Mutations in a nanobody designed against bacterial ribosomal protein uL22

The starting design is a nanobody (VHH) that sits against a helical face of the bacterial large ribosomal subunit protein uL22. Its CDR3 covers a mostly hydrophobic patch, CDR2 reaches an acidic loop beside it, and CDR1 and the framework rest along a helix. Nothing here has been tested in an assay: all structures and effects on binding are model predictions.

Target sequence: MTATAALRHLRMSPRKLRPLCNEVRGKKVGDAVSFLMACRRKAAVPLLKLVRSAVANADRKGGVDVDNLYIRELLCDQGVTMKRWLTRAKGSASPILKRSSHLKVVLDEFTQ

Starting nanobody: QVQLVESGGGLVQPGGSLRLSCAASGFTLRKVLSSWVRQAPGEGFEWVSSISPSGRTRDGDSAKGRFTTSRDDAKNTLYLQMSNLQPEDTGVYYCATFTFSPDDDGPVSWGQGTQVTVSS

The two are predicted to dock like this:
Amino acid sequence: MTATAALRHLRMSPRKLRPLCNEVRGKKVGDAVSFLMACRRKAAVPLLKLVRSAVANADRKGGVDVDNLYIRELLCDQGVTMKRWLTRAKGSASPILKRSSHLKVVLDEFTQ
Amino acid sequence: QVQLVESGGGLVQPGGSLRLSCAASGFTLRKVLSSWVRQAPGEGFEWVSSISPSGRTRDGDSAKGRFTTSRDDAKNTLYLQMSNLQPEDTGVYYCATFTFSPDDDGPVSWGQGTQVTVSS
Repeated sequence: MTATAALRHLRMSPRKLRPLCNEVRGKKVGDAVSFLMACRRKAAVPLLKLVRSAVANADRKGGVDVDNLYIRELLCDQGVTMKRWLTRAKGSASPILKRSSHLKVVLDEFTQ
Repeated sequence: QVQLVESGGGLVQPGGSLRLSCAASGFTLRKVLSSWVRQAPGEGFEWVSSISPSGRTRDGDSAKGRFTTSRDDAKNTLYLQMSNLQPEDTGVYYCATFTFSPDDDGPVSWGQGTQVTVSS
């Protein structure tokens, strides 16, 4: 049994998300959530929401036990990059890049 | 309204014991993953232990052998029994919950914390 969730067009750089994705990929859901809650970084919030959505989808398919779920895949792809221009005091302009990300998680049941 | 209220902190001598409580309202603890997390002064957060909806516990390295997490479903209350406390256990102890249901609330809820101080 597999369950998935995605979060597209997240206004957060993949650079901030990928380290957390790497830490939790392959973990049991309970372990991943415990790590993300304690790290208290801003990037953990969308990952926790993503995991919650995937668990809800797994529950709809057959009432799975959360203790038996693990993160099989966790993908963080670069989304659209927007440019903003910062006007400086001397009349020059400097570009500001606003990056975005797409997240996808795949949960699977493990056998013991 | 979701609320988590910690209590039971205080000043104890090294080697002492404390039992922390976290009373939950607005939701059922049996339906969430519940955790104890602590923060020493000037330091980051450290995960202490967790209990799953099914009752399976998982302990962090600092908690093994000394701390026991439990849940009373009738009182909707989470407990942390701490024994053999040492000065390095000093800090603010928080209960935190993660809901697996896509309800209106965000996925994580935190209490305000209770202070534990271990000193002579």

Numbering runs sequentially along each chain and follows no antibody scheme. Binder F98 lies against target V33, M37, L48 and R52, and binder F100 against target V55 and V66. In CDR2, S50 hydrogen-bonds to target S34, S52 and S54 hydrogen-bond to target D67, and R58 forms a salt bridge with target D31. This design is the first reference, and each round mutates the current reference and is compared with it.

Round 1 makes R58S in CDR2, which is predicted to bind far better. The salt bridge to target D31 becomes a hydrogen bond. Binder W47 now also meets D31, binder F100 reaches target V29, and CDR3 contacts around target K49 and R52 rearrange. A short polar side chain may let the surfaces settle together more closely than arginine does. This variant becomes the reference.

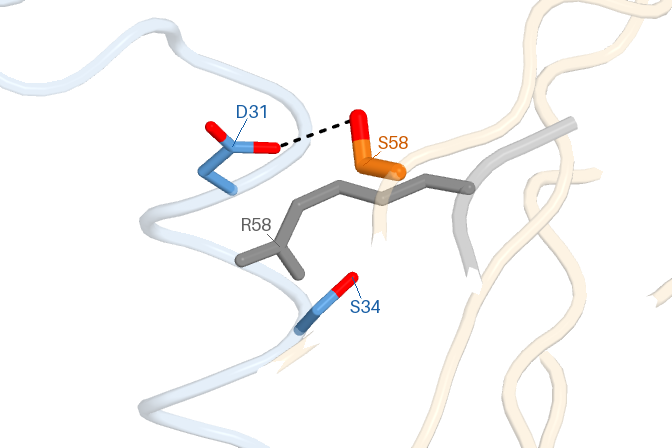
R58S, with the old side chain in gray, the new one in orange, and target D31 and S34 in blue. Dashes in these pictures mark polar contacts in a single prediction; the text goes by what most predictions agree on, which may be fewer bonds.

Round 2, L33E/S52R/T99V/P107L, scores far below the reference. The variant cannot be placed reliably, so its contacts are unknown. In the reference, binder L33 rests on target G30 and binder S52 hydrogen-bonds to target D67. Charged replacements may fit these close contacts poorly, but no single mutation can be blamed.

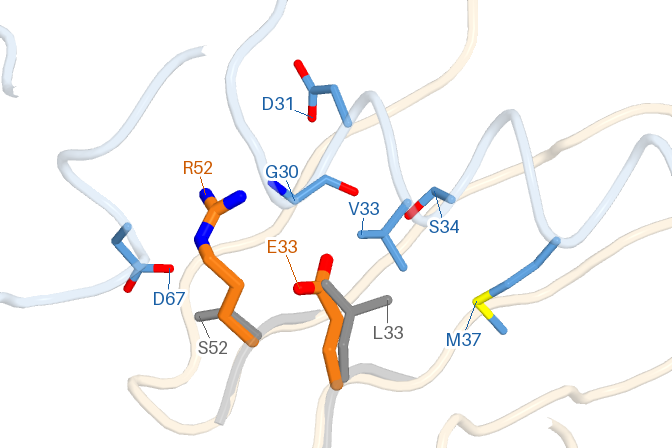
L33E and S52R laid onto the earlier design's pose, near target G30, D31 and D67.

Round 3 tries S50L/R56H/S58Y/T97V and is predicted to bind far worse, with no dependable model of the complex. Leucine cannot keep the side-chain hydrogen bond from binder S50 to target S34, and tyrosine returns bulk to the position facing target D31. Either could contribute.

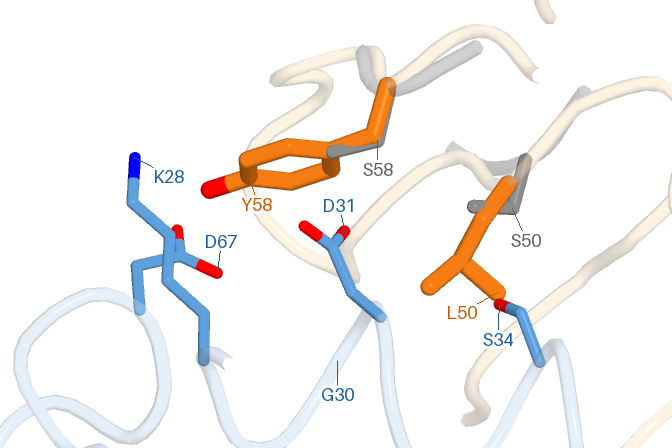
S58Y and S50L laid onto the earlier design's pose, near target K28, D31 and S34.

In round 4, L33F/F98W/T99E/D104Y makes the modelled interaction much weaker. Binder F33 reaches target V66 and binder Y104 meets target K49, but W98 trades target L48 for R52, and the unchanged F100 loses target V29. The larger rings may disturb how CDR3 seats on the hydrophobic patch, though their effects are not separated.

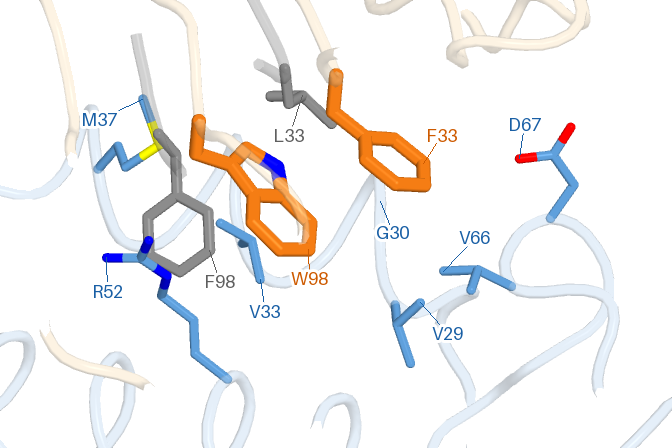
F98W and L33F with target V33, M37, R52 and V66.

Round 5 is F100H in CDR3, computed to be strongly unfavorable. The phenylalanine sits among target V29, V55 and V66, whereas the histidine variant has no trustworthy placement. Since this is the only change, the likely explanation is that the valine cluster suits a nonpolar ring much better than a polar one.

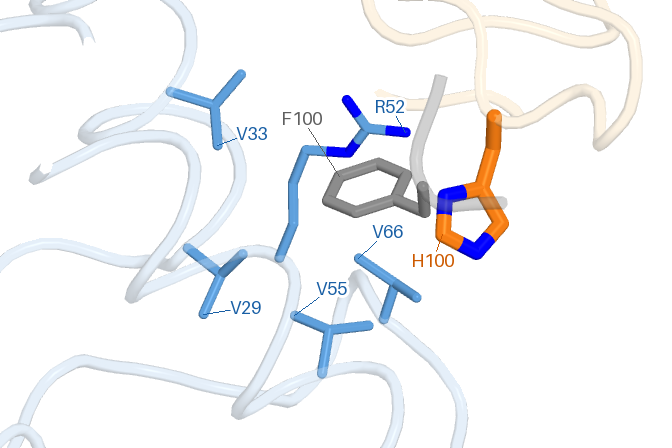
F100H with target V29, V33, V55 and V66.

Round 6 combines S52R/S58A/F98L/D104F and underperforms badly in silico. How it would sit is uncertain. The mutations remove the binder hydroxyls that bond to target D67 and D31, as well as the ring lying on target V33, M37 and L48, so several causes are possible.

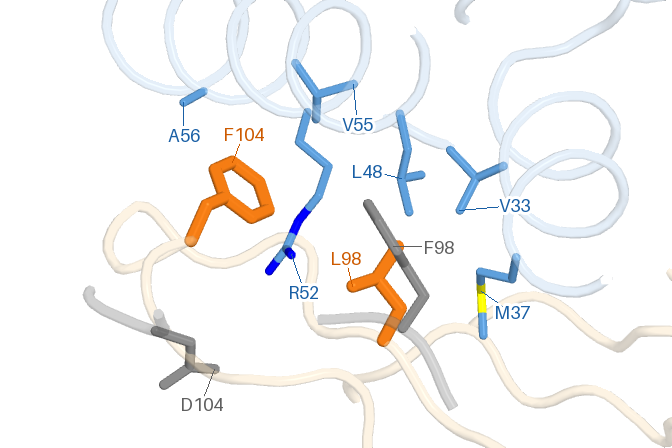
F98L and D104F with target V33, M37, L48 and R52.

Round 7, S35Y/R56K/S101Q/D105W, scores far below the reference and also yields no reliable complex. Binder S35 only grazes target S34 and M37, and there may be too little room there for tyrosine. With other changes present and no new contacts to inspect, that remains a guess.

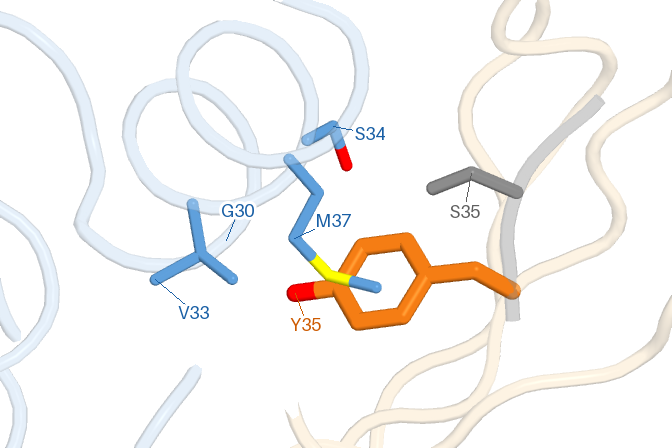
S35Y with target G30, V33, S34 and M37.

Round 8 makes P102I in CDR3, and predicted binding is about unchanged. Isoleucine leans on target R52, which proline only brushed, and binder F98 also regains contact with that arginine. The added contact brings no clear benefit, so the reference still carries R58S alone.

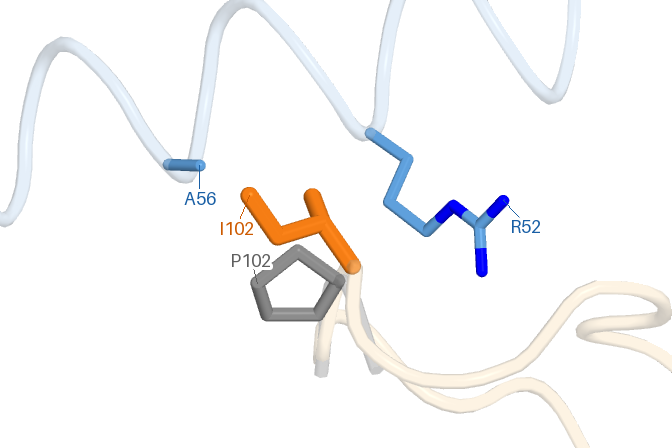
P102I with target R52 and A56.

Round 9 tries S54R/T99D/P102I/P107W, which outperforms the reference in silico. Binder position 54 exchanges a hydrogen bond to target D67 for a salt bridge with target D65. Binder W107 spreads over target L48, K49 and R52, where proline met only R52. Binder I102 makes a backbone hydrogen bond with that arginine as S101 and D104 lose theirs, and D99 has no stable contact. Charge pairing at the acidic loop and broader coverage of the helix are both plausible contributors, but neither is isolated. All four mutations enter the reference.

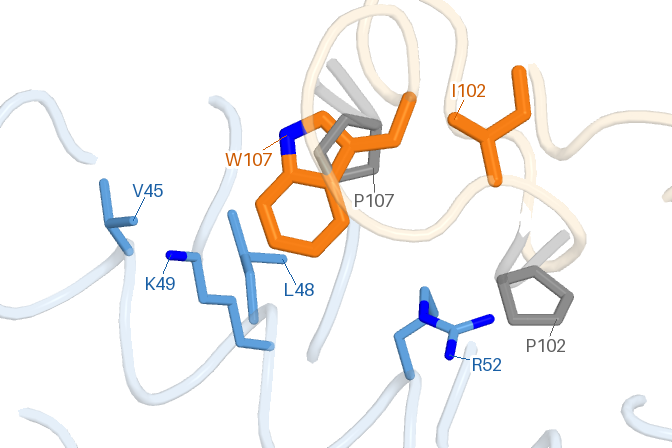
P107W and P102I with target V45, L48, K49 and R52.

Round 10 is D104K in CDR3, predicted to bind far worse. The salt bridge to target K49 disappears, and the lysine only skims target R52. Binder F98 also loses target L48 and R52, and binder S50 loses its bond to target S34. A positive charge near the target's basic K49 and R52 probably repels them and shifts the fit.

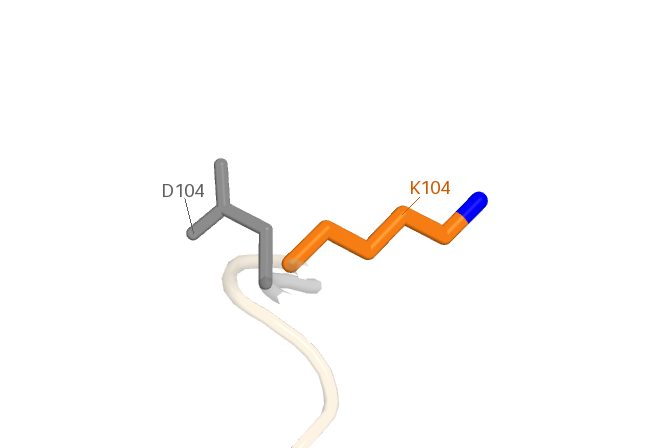
D104K, with the old binder laid onto the new pose and no target residue close enough to draw.

With R54K/S58K/I102K/D103P in round 11, the modelled interaction gets much weaker. Binder K54 keeps the salt bridge to target D65 and K58 forms one with target D31, yet binder W47 loses D31 and V108 loses target M37. A long side chain at 58 or a more positive CDR3 may be responsible, which would agree with rounds 1 and 10.

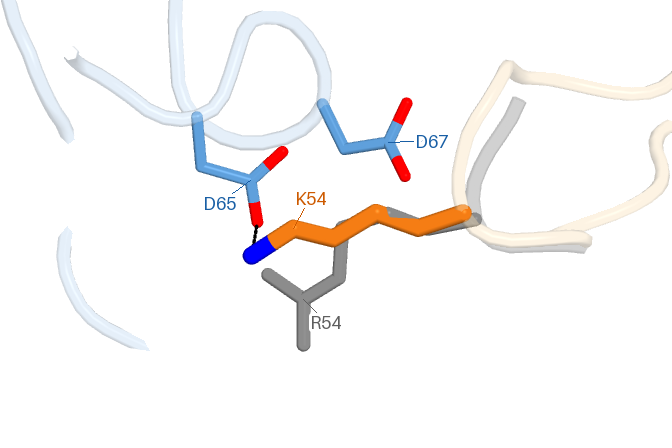
R54K with target D65 and D67.

Round 12 makes D103Q, computed to be strongly unfavorable. Binder Q103 and D104 gain backbone hydrogen bonds with target R52, while F100 loses its own and F98 no longer touches that arginine. The original aspartate has little direct contact, so the size of the drop is not well explained. Its charge or its influence on loop shape may matter.

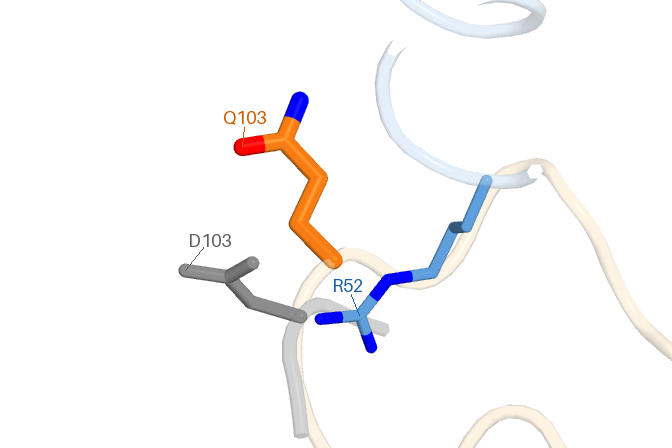
D103Q with target R52.

Round 13, P53M/G55A/D103E/D104A, scores about level with the reference and is not kept. Binder M53 reaches target V66, and E103 stays acidic while making a backbone hydrogen bond with target R52. Binder A104 gives up the salt bridge to target K49. Gains and losses may cancel, or each may be small.

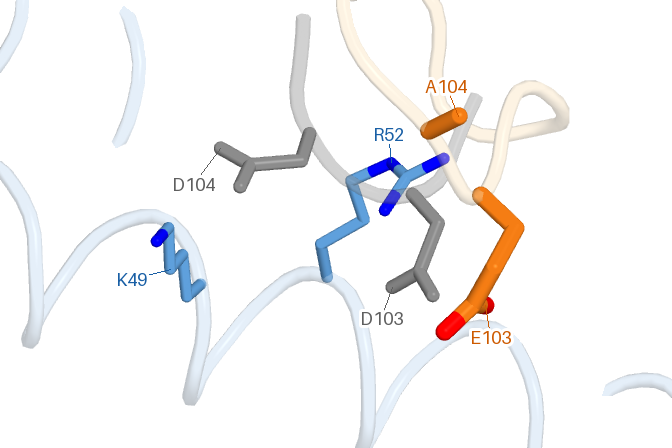
D103E and D104A with target K49 and R52.

Round 14 is F98Y, which is predicted to bind worse. The ring still lies on target V33, M37 and L48, and tyrosine adds hydrogen bonds to the backbone of target L48 and R52. However, binder L33 loses target V33 and F100 loses its backbone bond with target R52. Accommodating a hydroxyl here appears to cost more than the new bonds return.

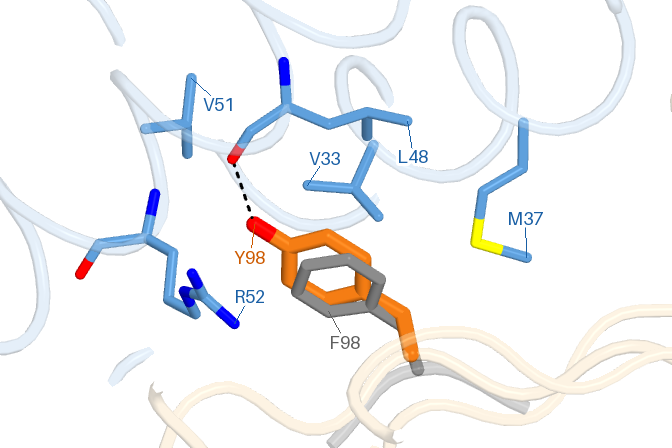
F98Y with target V33, M37, L48 and R52.

Round 15 combines L33S/S58T/F100Y/V108F and underperforms by a wide margin in silico, with no credible placement on the target. Serine removes the nonpolar side chain covering target G30 and V33, and tyrosine brings a hydroxyl toward the valine cluster. The latter echoes F100H, although it is not tested alone.

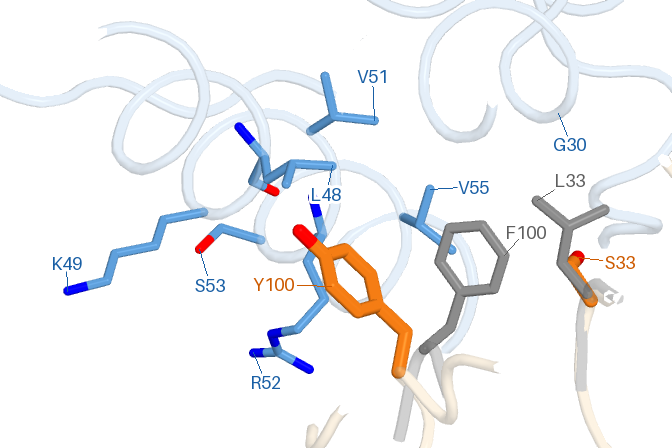
F100Y and L33S laid onto the earlier design's pose, near target G30, R52 and V55.

In round 16, D104S leaves the modelled interaction about as strong as before, and the reference stands. Serine makes no lasting contact, so the salt bridge to target K49 looks dispensable. This suggests that D104K suffers from the lysine it introduces more than from the aspartate it removes.

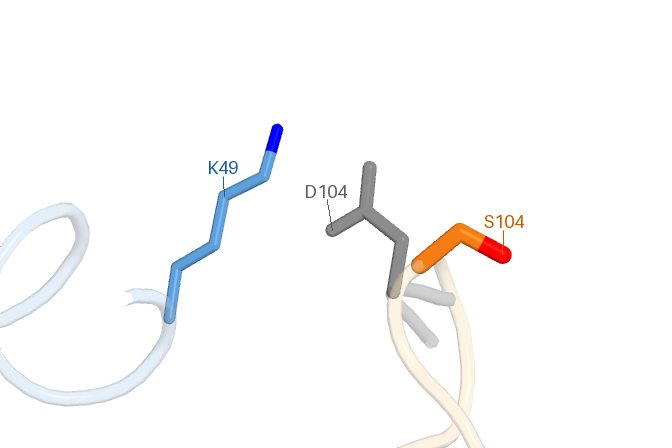
D104S with target K49.

Round 17 makes W107I, computed to be roughly neutral. Isoleucine retains target R52 but lets go of L48 and K49, and binder L33 and S35 lose contacts with target V33 and S34, respectively. Tryptophan's wider reach thus seems unnecessary, a reason not to credit it alone for round 9. The reference keeps W107.

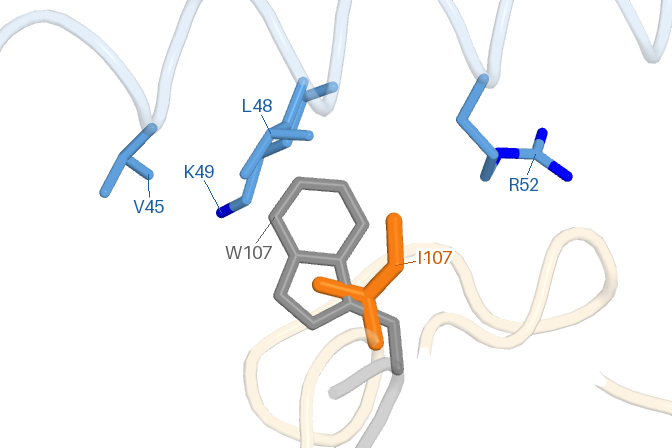
W107I with target V45, L48, K49 and R52.

Round 18 applies S34A/S101D/D104S/G106D to the binder and scores above the reference. Binder D99, D101 and S104 now make backbone hydrogen bonds with target R52 in place of F100 and I102, and I102 settles against target R52 and A56. Binder A34 and D106 have no persistent target contact. A more acidic CDR3 may suit this basic stretch of helix, but the contributions are not separated, and D104S alone was neutral. All four mutations are kept.

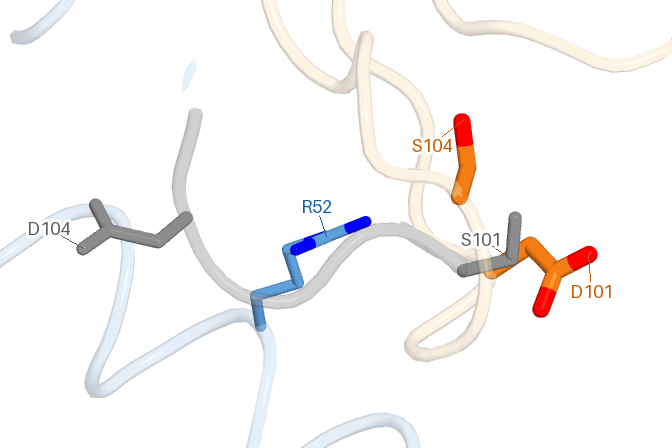
D104S and S101D near target R52, with the old binder laid onto the new pose.

The best design overall is the round 18 variant, S34A/S54R/R58S/T99D/S101D/P102I/D104S/G106D/P107W. It is predicted to bind far better than the start, and its interface is modelled with confidence.

Final nanobody: QVQLVESGGGLVQPGGSLRLSCAASGFTLRKVLASWVRQAPGEGFEWVSSISPRGRTSDGDSAKGRFTTSRDDAKNTLYLQMSNLQPEDTGVYYCATFDFDIDSDDWVSWGQGTQVTVSS

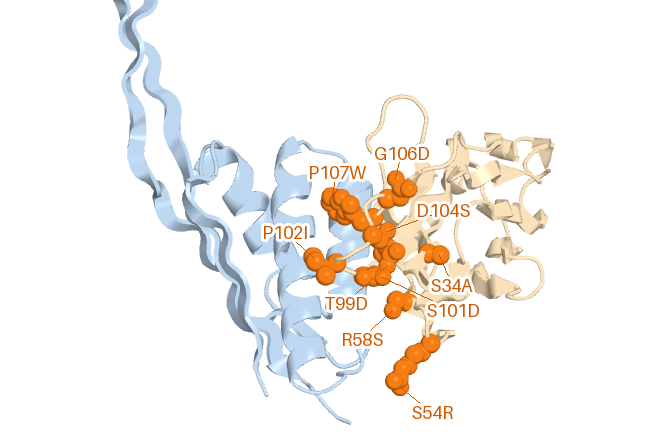
The whole final complex, with the target in pale blue, the binder in pale orange, and side chains that differ from the start as orange spheres.

The predictions favor a nonpolar center built on binder F98, over target V33, M37 and L48, and binder F100, among target V29, V33, V55 and V66. Phenylalanine is preferred at both, with F98Y and F100H giving the direct evidence against more polar rings. Binder L33, I102 and W107 extend this surface, with isoleucine also tolerated at 107, while framework V37, F45, W47 and W110 cover the target from D31 to R40.

On the CDR2 side, they favor a small polar residue at binder 58 facing target D31, where serine brings the clearest gain from a single mutation. The best design also retains S50 and S52 for hydrogen bonds to target S34 and D67, and pairs R54 with target D65, though these positions are only varied in combinations.

Near target K49 and R52, they favor an acidic CDR3 that keeps D103, or possibly glutamate there, and engages the arginine through backbone hydrogen bonds. Binder 104 accepts aspartate or serine. The changes to avoid are lysine at 104, glutamine at 103, a long basic side chain at 58, and added polarity on the two central rings. An extra salt bridge or hydrogen bond does not by itself mean better predicted binding.